The target is a LytTR family transcriptional regulator from Emticicia.

Target sequence: MMIQEPLLQLGWRTKIDPFTILFMRADSNYTEVHLNNGNMILSATSLGRLAKRLPSCQFIRPNRSVLVNLDFLTEYQRRDKSIKLNNNEVIQVSRRRTKQVTRSINTY

Starting minibinder: DINYSPGERRRRQAYISRLLRAALRKYLKENPGATQAEKNEFAAGEIQKLYNNIPGMDRKMVRHAIRVAGQVFKASQ

Folding the sequences together gives this model.
Amino acid sequence: MMIQEPLLQLGWRTKIDPFTILFMRADSNYTEVHLNNGNMILSATSLGRLAKRLPSCQFIRPNRSVLVNLDFLTEYQRRDKSIKLNNNEVIQVSRRRTKQVTRSINTY
Amino acid sequence: DINYSPGERRRRQAYISRLLRAALRKYLKENPGATQAEKNEFAAGEIQKLYNNIPGMDRKMVRHAIRVAGQVFKASQ
């Protein structure tokens, strides 16, 4: 058995392996943490605070509300400004963030 | 997201709302000095329990539950 660090703390009793995160979505003061196995964990920690604790080379922020794990990105449509994940989730890239997102995807 | 009829979605959301309000009001009564961060942490845990234990609770119902929690906390001020 391998001890894996660092884990991401999402709440009082909830720590996860950040590499299992498919994407996260902000909703009010909460963050929906969507895992690659289809499960969802609700965190009372804001998306911005969680994002600071994750490696920026692996997680990108295509818009204000969503953080995406590049390991699970399957398609980037530059014309449509959309990202597709391996579960067929489609995420819009804000105009303001398009250049940064394109750069991050190209260097990943 | 599950394709519920509007009536079935409303009934399921009403059930979730009743359970969540009861849990949150009890928490507030027992913890009158709780900070907003502590309230939000408790609500996230309760919503997670509902999501895990109520068959057919989808993302839209989670978002509904988040709104209910906000209503309860605002009413308690």

All structures and binding outcomes described here were computed, not measured.

## Step 1: R63A and G70K

Introducing R63A and G70K into the binder's third helix raised its predicted affinity. R63 had formed a salt bridge with the target's E32, but it also sat near the like charge of target R25. Alanine gave up both and only grazed target D27, while K70 brushed target S28, where glycine had made no lasting contact. The binder's N40 also gained a hydrogen bond to target Y30.

Less repulsion or a steadier helix could explain the gain, though the step could not separate the two mutations. Both were carried forward into the parent, the best design so far.

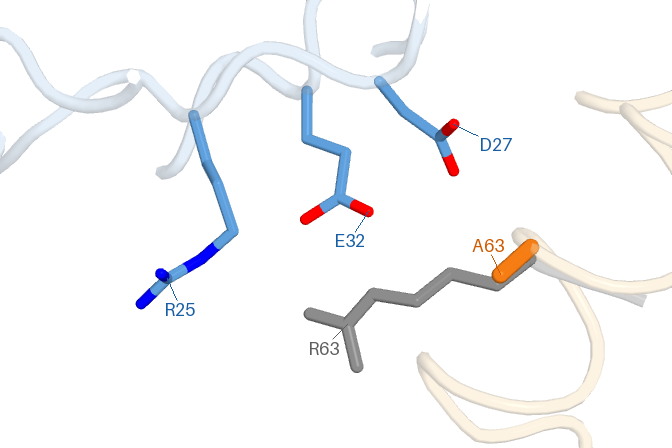
R63A near target R25, D27 and E32, with the old side chain in gray, the new one in orange and target residues in blue. Only one of the repeated predictions is pictured each time, with dashes for its possible hydrogen bonds; the text counts only contacts that most of the models share.

## Step 2: K70P

Versus the parent, the K70P variant was probably the weaker binder. The light touch on target S28 disappeared, and the binder's N40 lost its hold on target Y30. Proline lacks the backbone NH that a helix needs, so it may have distorted the binder beyond its own position. K70 stayed.

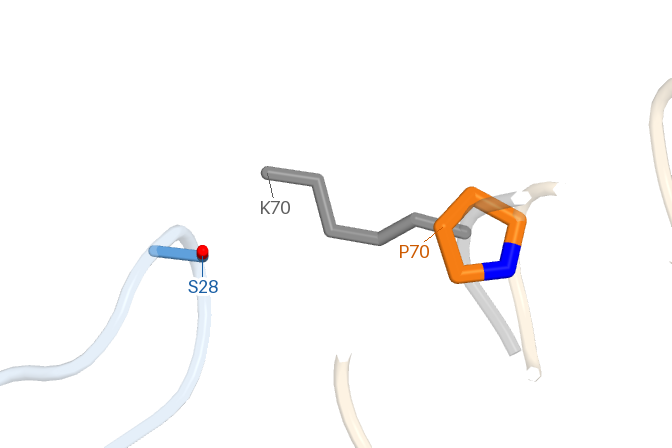
K70P beside target S28.

## Step 3: Y51L and I66S

For Y51L together with I66S, the computed call was much weaker binding. Y51, in helix 2, had rested against target M40, and I66, in helix 3, against target D27, Y30 and L42. The variant had no reliable bound structure. Shrinking both side chains probably stripped away nonpolar packing, but the blame could not be divided, and neither mutation was kept.

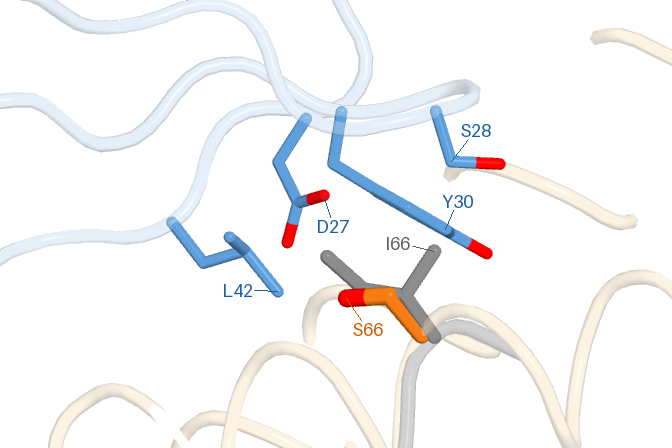
I66S with target D27, S28, Y30 and L42.

## Step 4: V62L

Variant V62L showed a predicted gain in affinity. Valine in helix 3 had touched target M40 and L42, whereas leucine kept M40 and reached E32 in place of L42. The binder's R59 left E32, and K70 settled against target S28. Leucine's extra reach and greater liking for helices may both have helped. This variant became the parent.

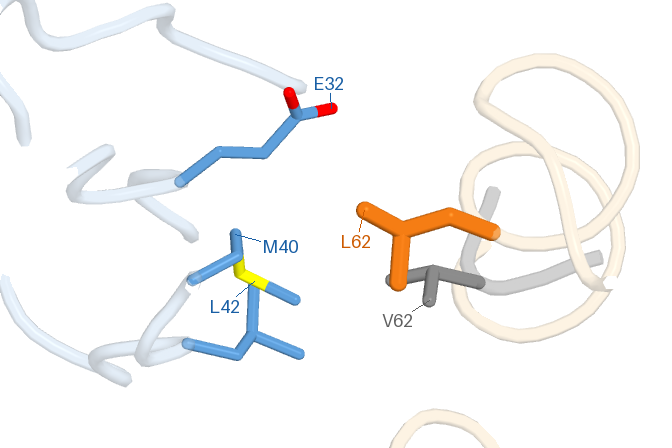
V62L among target E32, M40 and L42.

## Step 5: Q48L

Q48L, when placed in the parent, shifted predicted binding sharply for the worse. From helix 2, glutamine had hydrogen-bonded to the backbone of target M40 and L42, both in a strand. Leucine lay against target M40 and I41, but its side chain cannot form such bonds, and greasy contact was apparently a poor substitute. The bond from binder N40 to target Y30 also went. Q48 stayed.

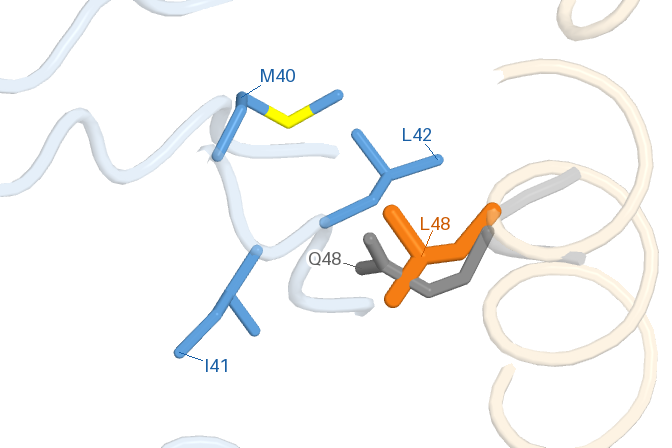
Q48L alongside target M40, I41 and L42.

## Step 6: I47P

Introducing I47P greatly lowered the binder's expected affinity. Isoleucine had leaned on target L42, and with proline the complex could not be modelled convincingly. The mutation probably cost that hydrophobic contact and may also have kinked helix 2 next to Q48. It was dropped.

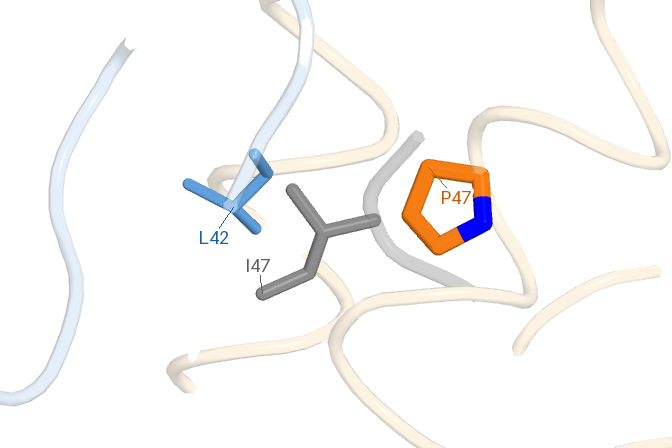
I47P opposite target L42.

## Step 7: I66E

Compared with the parent, I66E was predicted to be a far weaker binder, with no dependable bound arrangement. Isoleucine had covered target Y30 and L42 and touched D27. Glutamate would bring a negative charge to that partly nonpolar patch, close to the acidic D27 and E32. Like the serine in step 3, it was a polar residue in a spot that seemed to need a hydrophobic one. I66 stayed.

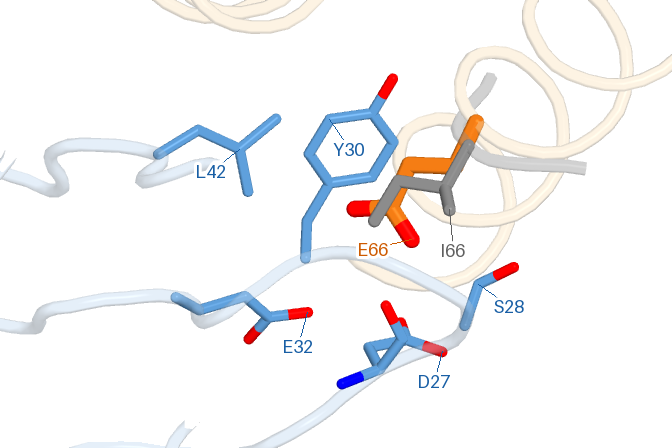
I66E with target D27, S28, Y30, E32 and L42.

## Step 8: E38D

With E38D, the computed binding call was essentially unchanged. In the parent, E38 of helix 2 lay against W12 in a target loop. The shorter aspartate kept the charge but scarcely reached the ring, suggesting that this contact contributed little. The parent was retained.

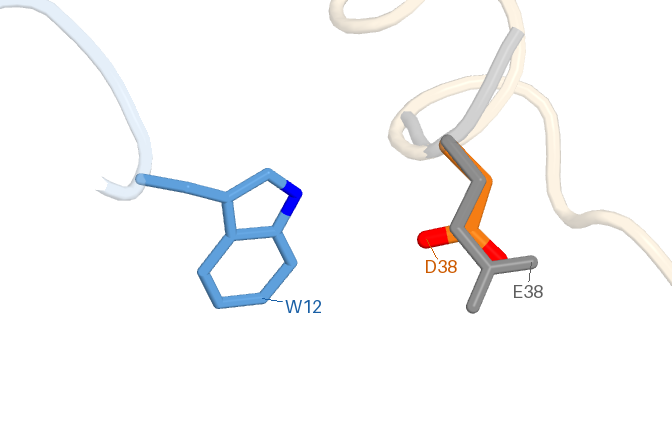
E38D next to target W12.

## Step 9: M61L

Variant M61L brought no real change in predicted affinity. Neither methionine nor leucine at this helix 3 position made lasting contact with the target, so a conservative swap had little to act on. It was not carried forward.

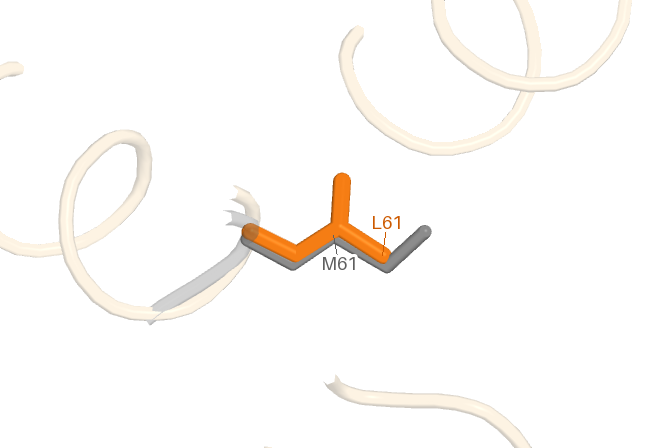
M61L, with no target residue close enough to be drawn.

## Step 10: E41F

Placing E41F in the parent moved modelled binding unfavorably. Glutamate in helix 2 had nestled against target G11 and W12 and hydrogen-bonded to the W12 backbone. Phenylalanine touched target G11 and A44 but lost W12, and a new salt bridge from binder R67 to target D27 did not make up the difference. As at position 48, a backbone hydrogen bond seemed to be worth more than nonpolar bulk. E41 stayed.

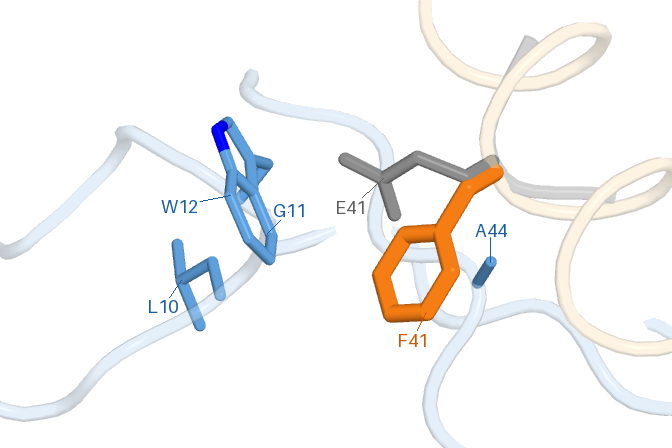
E41F near target L10, G11, W12 and A44.

## Step 11: A44S

Introducing A44S into helix 2 lowered the binder's predicted affinity. Serine touched the same target residues as alanine, namely Y30, L42 and the target's own A44, so the contacts alone did not explain the loss. Burying a hydroxyl in a mostly nonpolar spot is one possible cost. Alanine was kept.

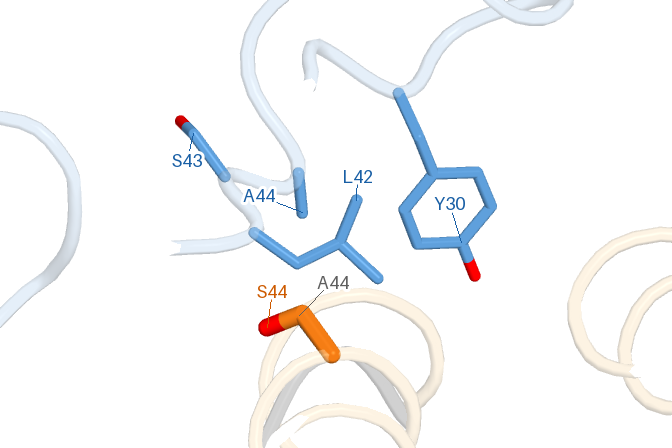
The binder's A44S against target Y30, L42, S43 and A44.

## Step 12: N40S

Versus the parent, the N40S variant was probably an equally good binder. Asparagine in helix 2 had both touched and hydrogen-bonded to target Y30. Serine left that ring and bonded to N29 in the adjoining target loop, in what looked like an even trade. The parent kept N40.

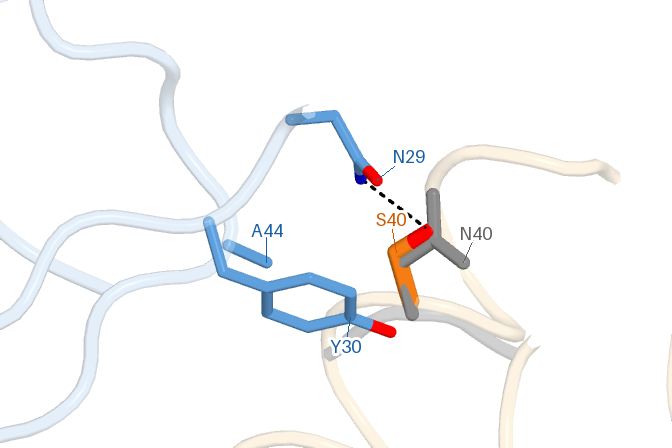
N40S near target N29, Y30 and A44.

## Step 13: L62F

For L62F, the predicted call was a steep drop in binding. Leucine had touched target E32 and M40, while phenylalanine touched M40 and L42, and the binder's R59 came away from target R25. Valine had shared phenylalanine's partners, so the switch alone could not account for so large a loss. The rigid ring may simply have been too bulky. L62 stayed.

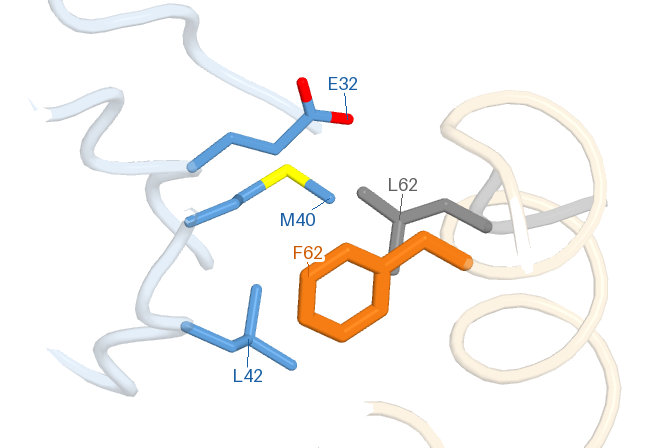
L62F among target E32, M40 and L42.

## Step 14: A14K and A63R

The variant combining A14K and A63R showed a loss in computed affinity. Position 14, in helix 1, made no lasting target contact with either side chain. The restored R63 formed a salt bridge with target D27, which alanine had only skimmed, yet the design did worse. This echoed step 1 in favoring alanine, although an indirect effect of A14K could not be excluded. Neither mutation was kept.

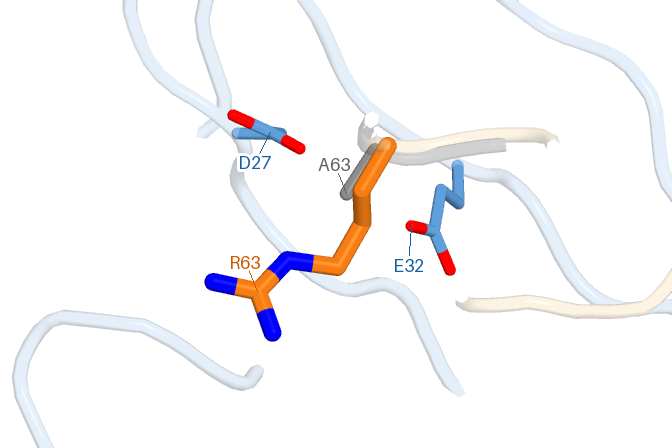
A63R near target D27 and E32.

## Step 15: N40D

N40D, once in the parent, shifted predicted binding favorably. Aspartate preserved asparagine's packing and hydrogen bond with target Y30 and added a hydrogen bond to target N29. Asparagine and serine had each held just one of these partners, so the carboxylate, a good acceptor, probably gained by holding both. This variant became the parent.

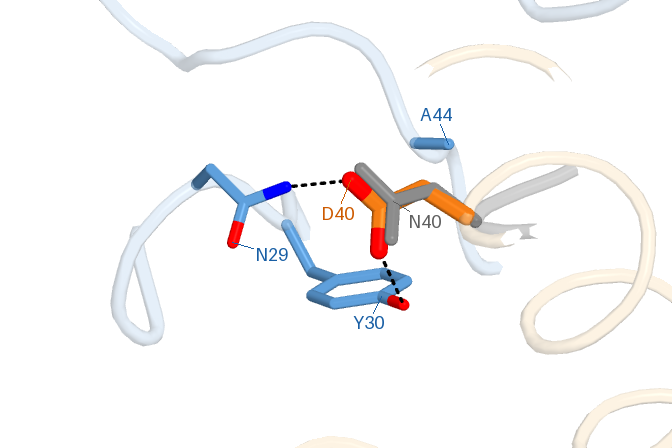
N40D with target N29, Y30 and A44.

## Step 16: I47Y

Introducing I47Y cut the binder's expected affinity severely. Isoleucine had fitted against target L42, but no credible complex emerged with tyrosine. Tyrosine is far easier on a helix than proline, so a large ring crowding the interface was the likelier problem here. I47 stayed.

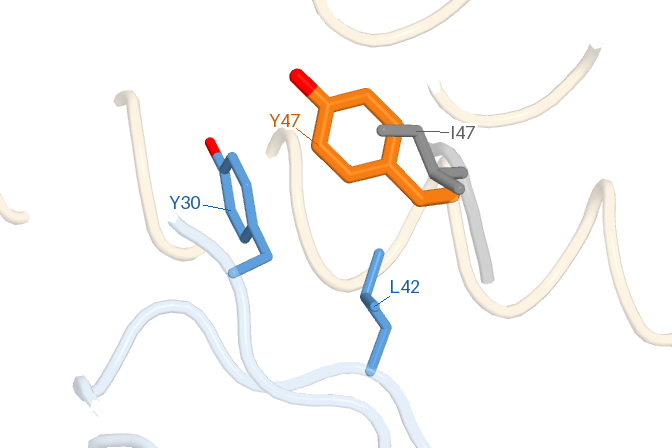
I47Y near target Y30 and L42.

## Step 17: I47S

Against the parent, I47S was predicted to be a much weaker binder, again without a trustworthy bound structure. Small, polar serine probably could not replace isoleucine's packing on target L42. Taken with proline and tyrosine, it suggested that the site needed a well-fitting aliphatic side chain on an intact helix. The mutation was dropped.

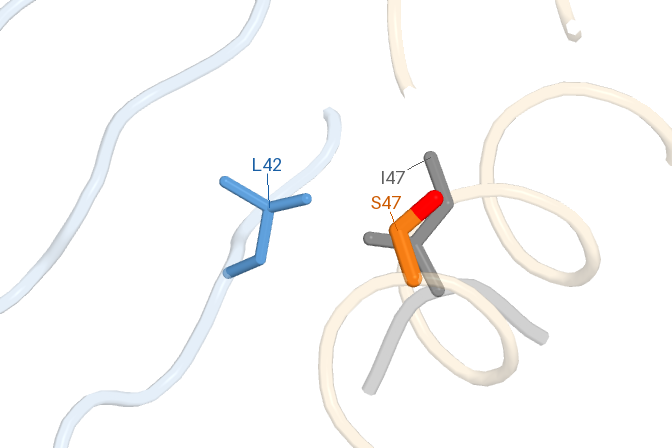
I47S opposite target L42.

## The resulting design

The best design overall came from step 15 and carried N40D, V62L, R63A and G70K. It was predicted to bind far better than the start, with a confidently modelled interface.

Final sequence: DINYSPGERRRRQAYISRLLRAALRKYLKENPGATQAEKDEFAAGEIQKLYNNIPGMDRKMLAHAIRVAKQVFKASQ

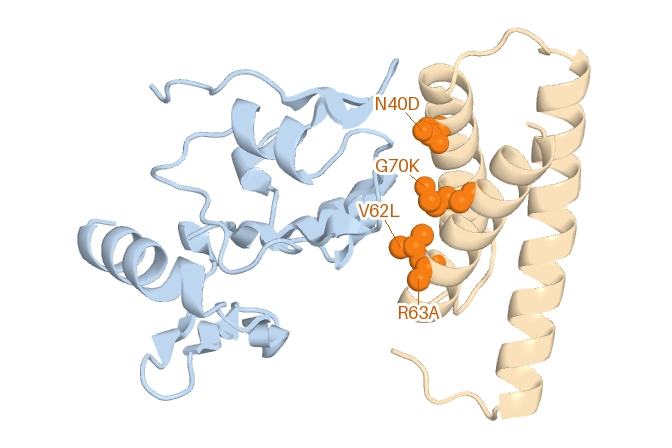
The whole final complex, with the target in pale blue, the binder in pale orange and side chains that differ from the start as orange spheres.

## What this target wants

The predictions favored a closely fitted nonpolar center, built from helices 2 and 3, over the target's Y30, M40 and L42. On the binder, that meant alanine at 44, isoleucine at 47 and 66, and leucine at 62. Y51 also covered target M40, though it was never changed alone.

Around that center, they favored polar side chains with specific hydrogen bonds: Q48 to the backbone of target M40 and L42, E41 to the backbone of target W12, and D40 to target N29 and Y30. The best design also paired a small A63 with K70, which reached target S28 and N29. Positions 38 and 61 tolerated conservative swaps.

The predictions argued against polar residues at 44, 47 or 66, aromatic rings at 47 or 62, proline in the contacting helices, and hydrophobic replacements for E41 or Q48. A new salt bridge to target D27 was not enough to rescue either variant that formed one.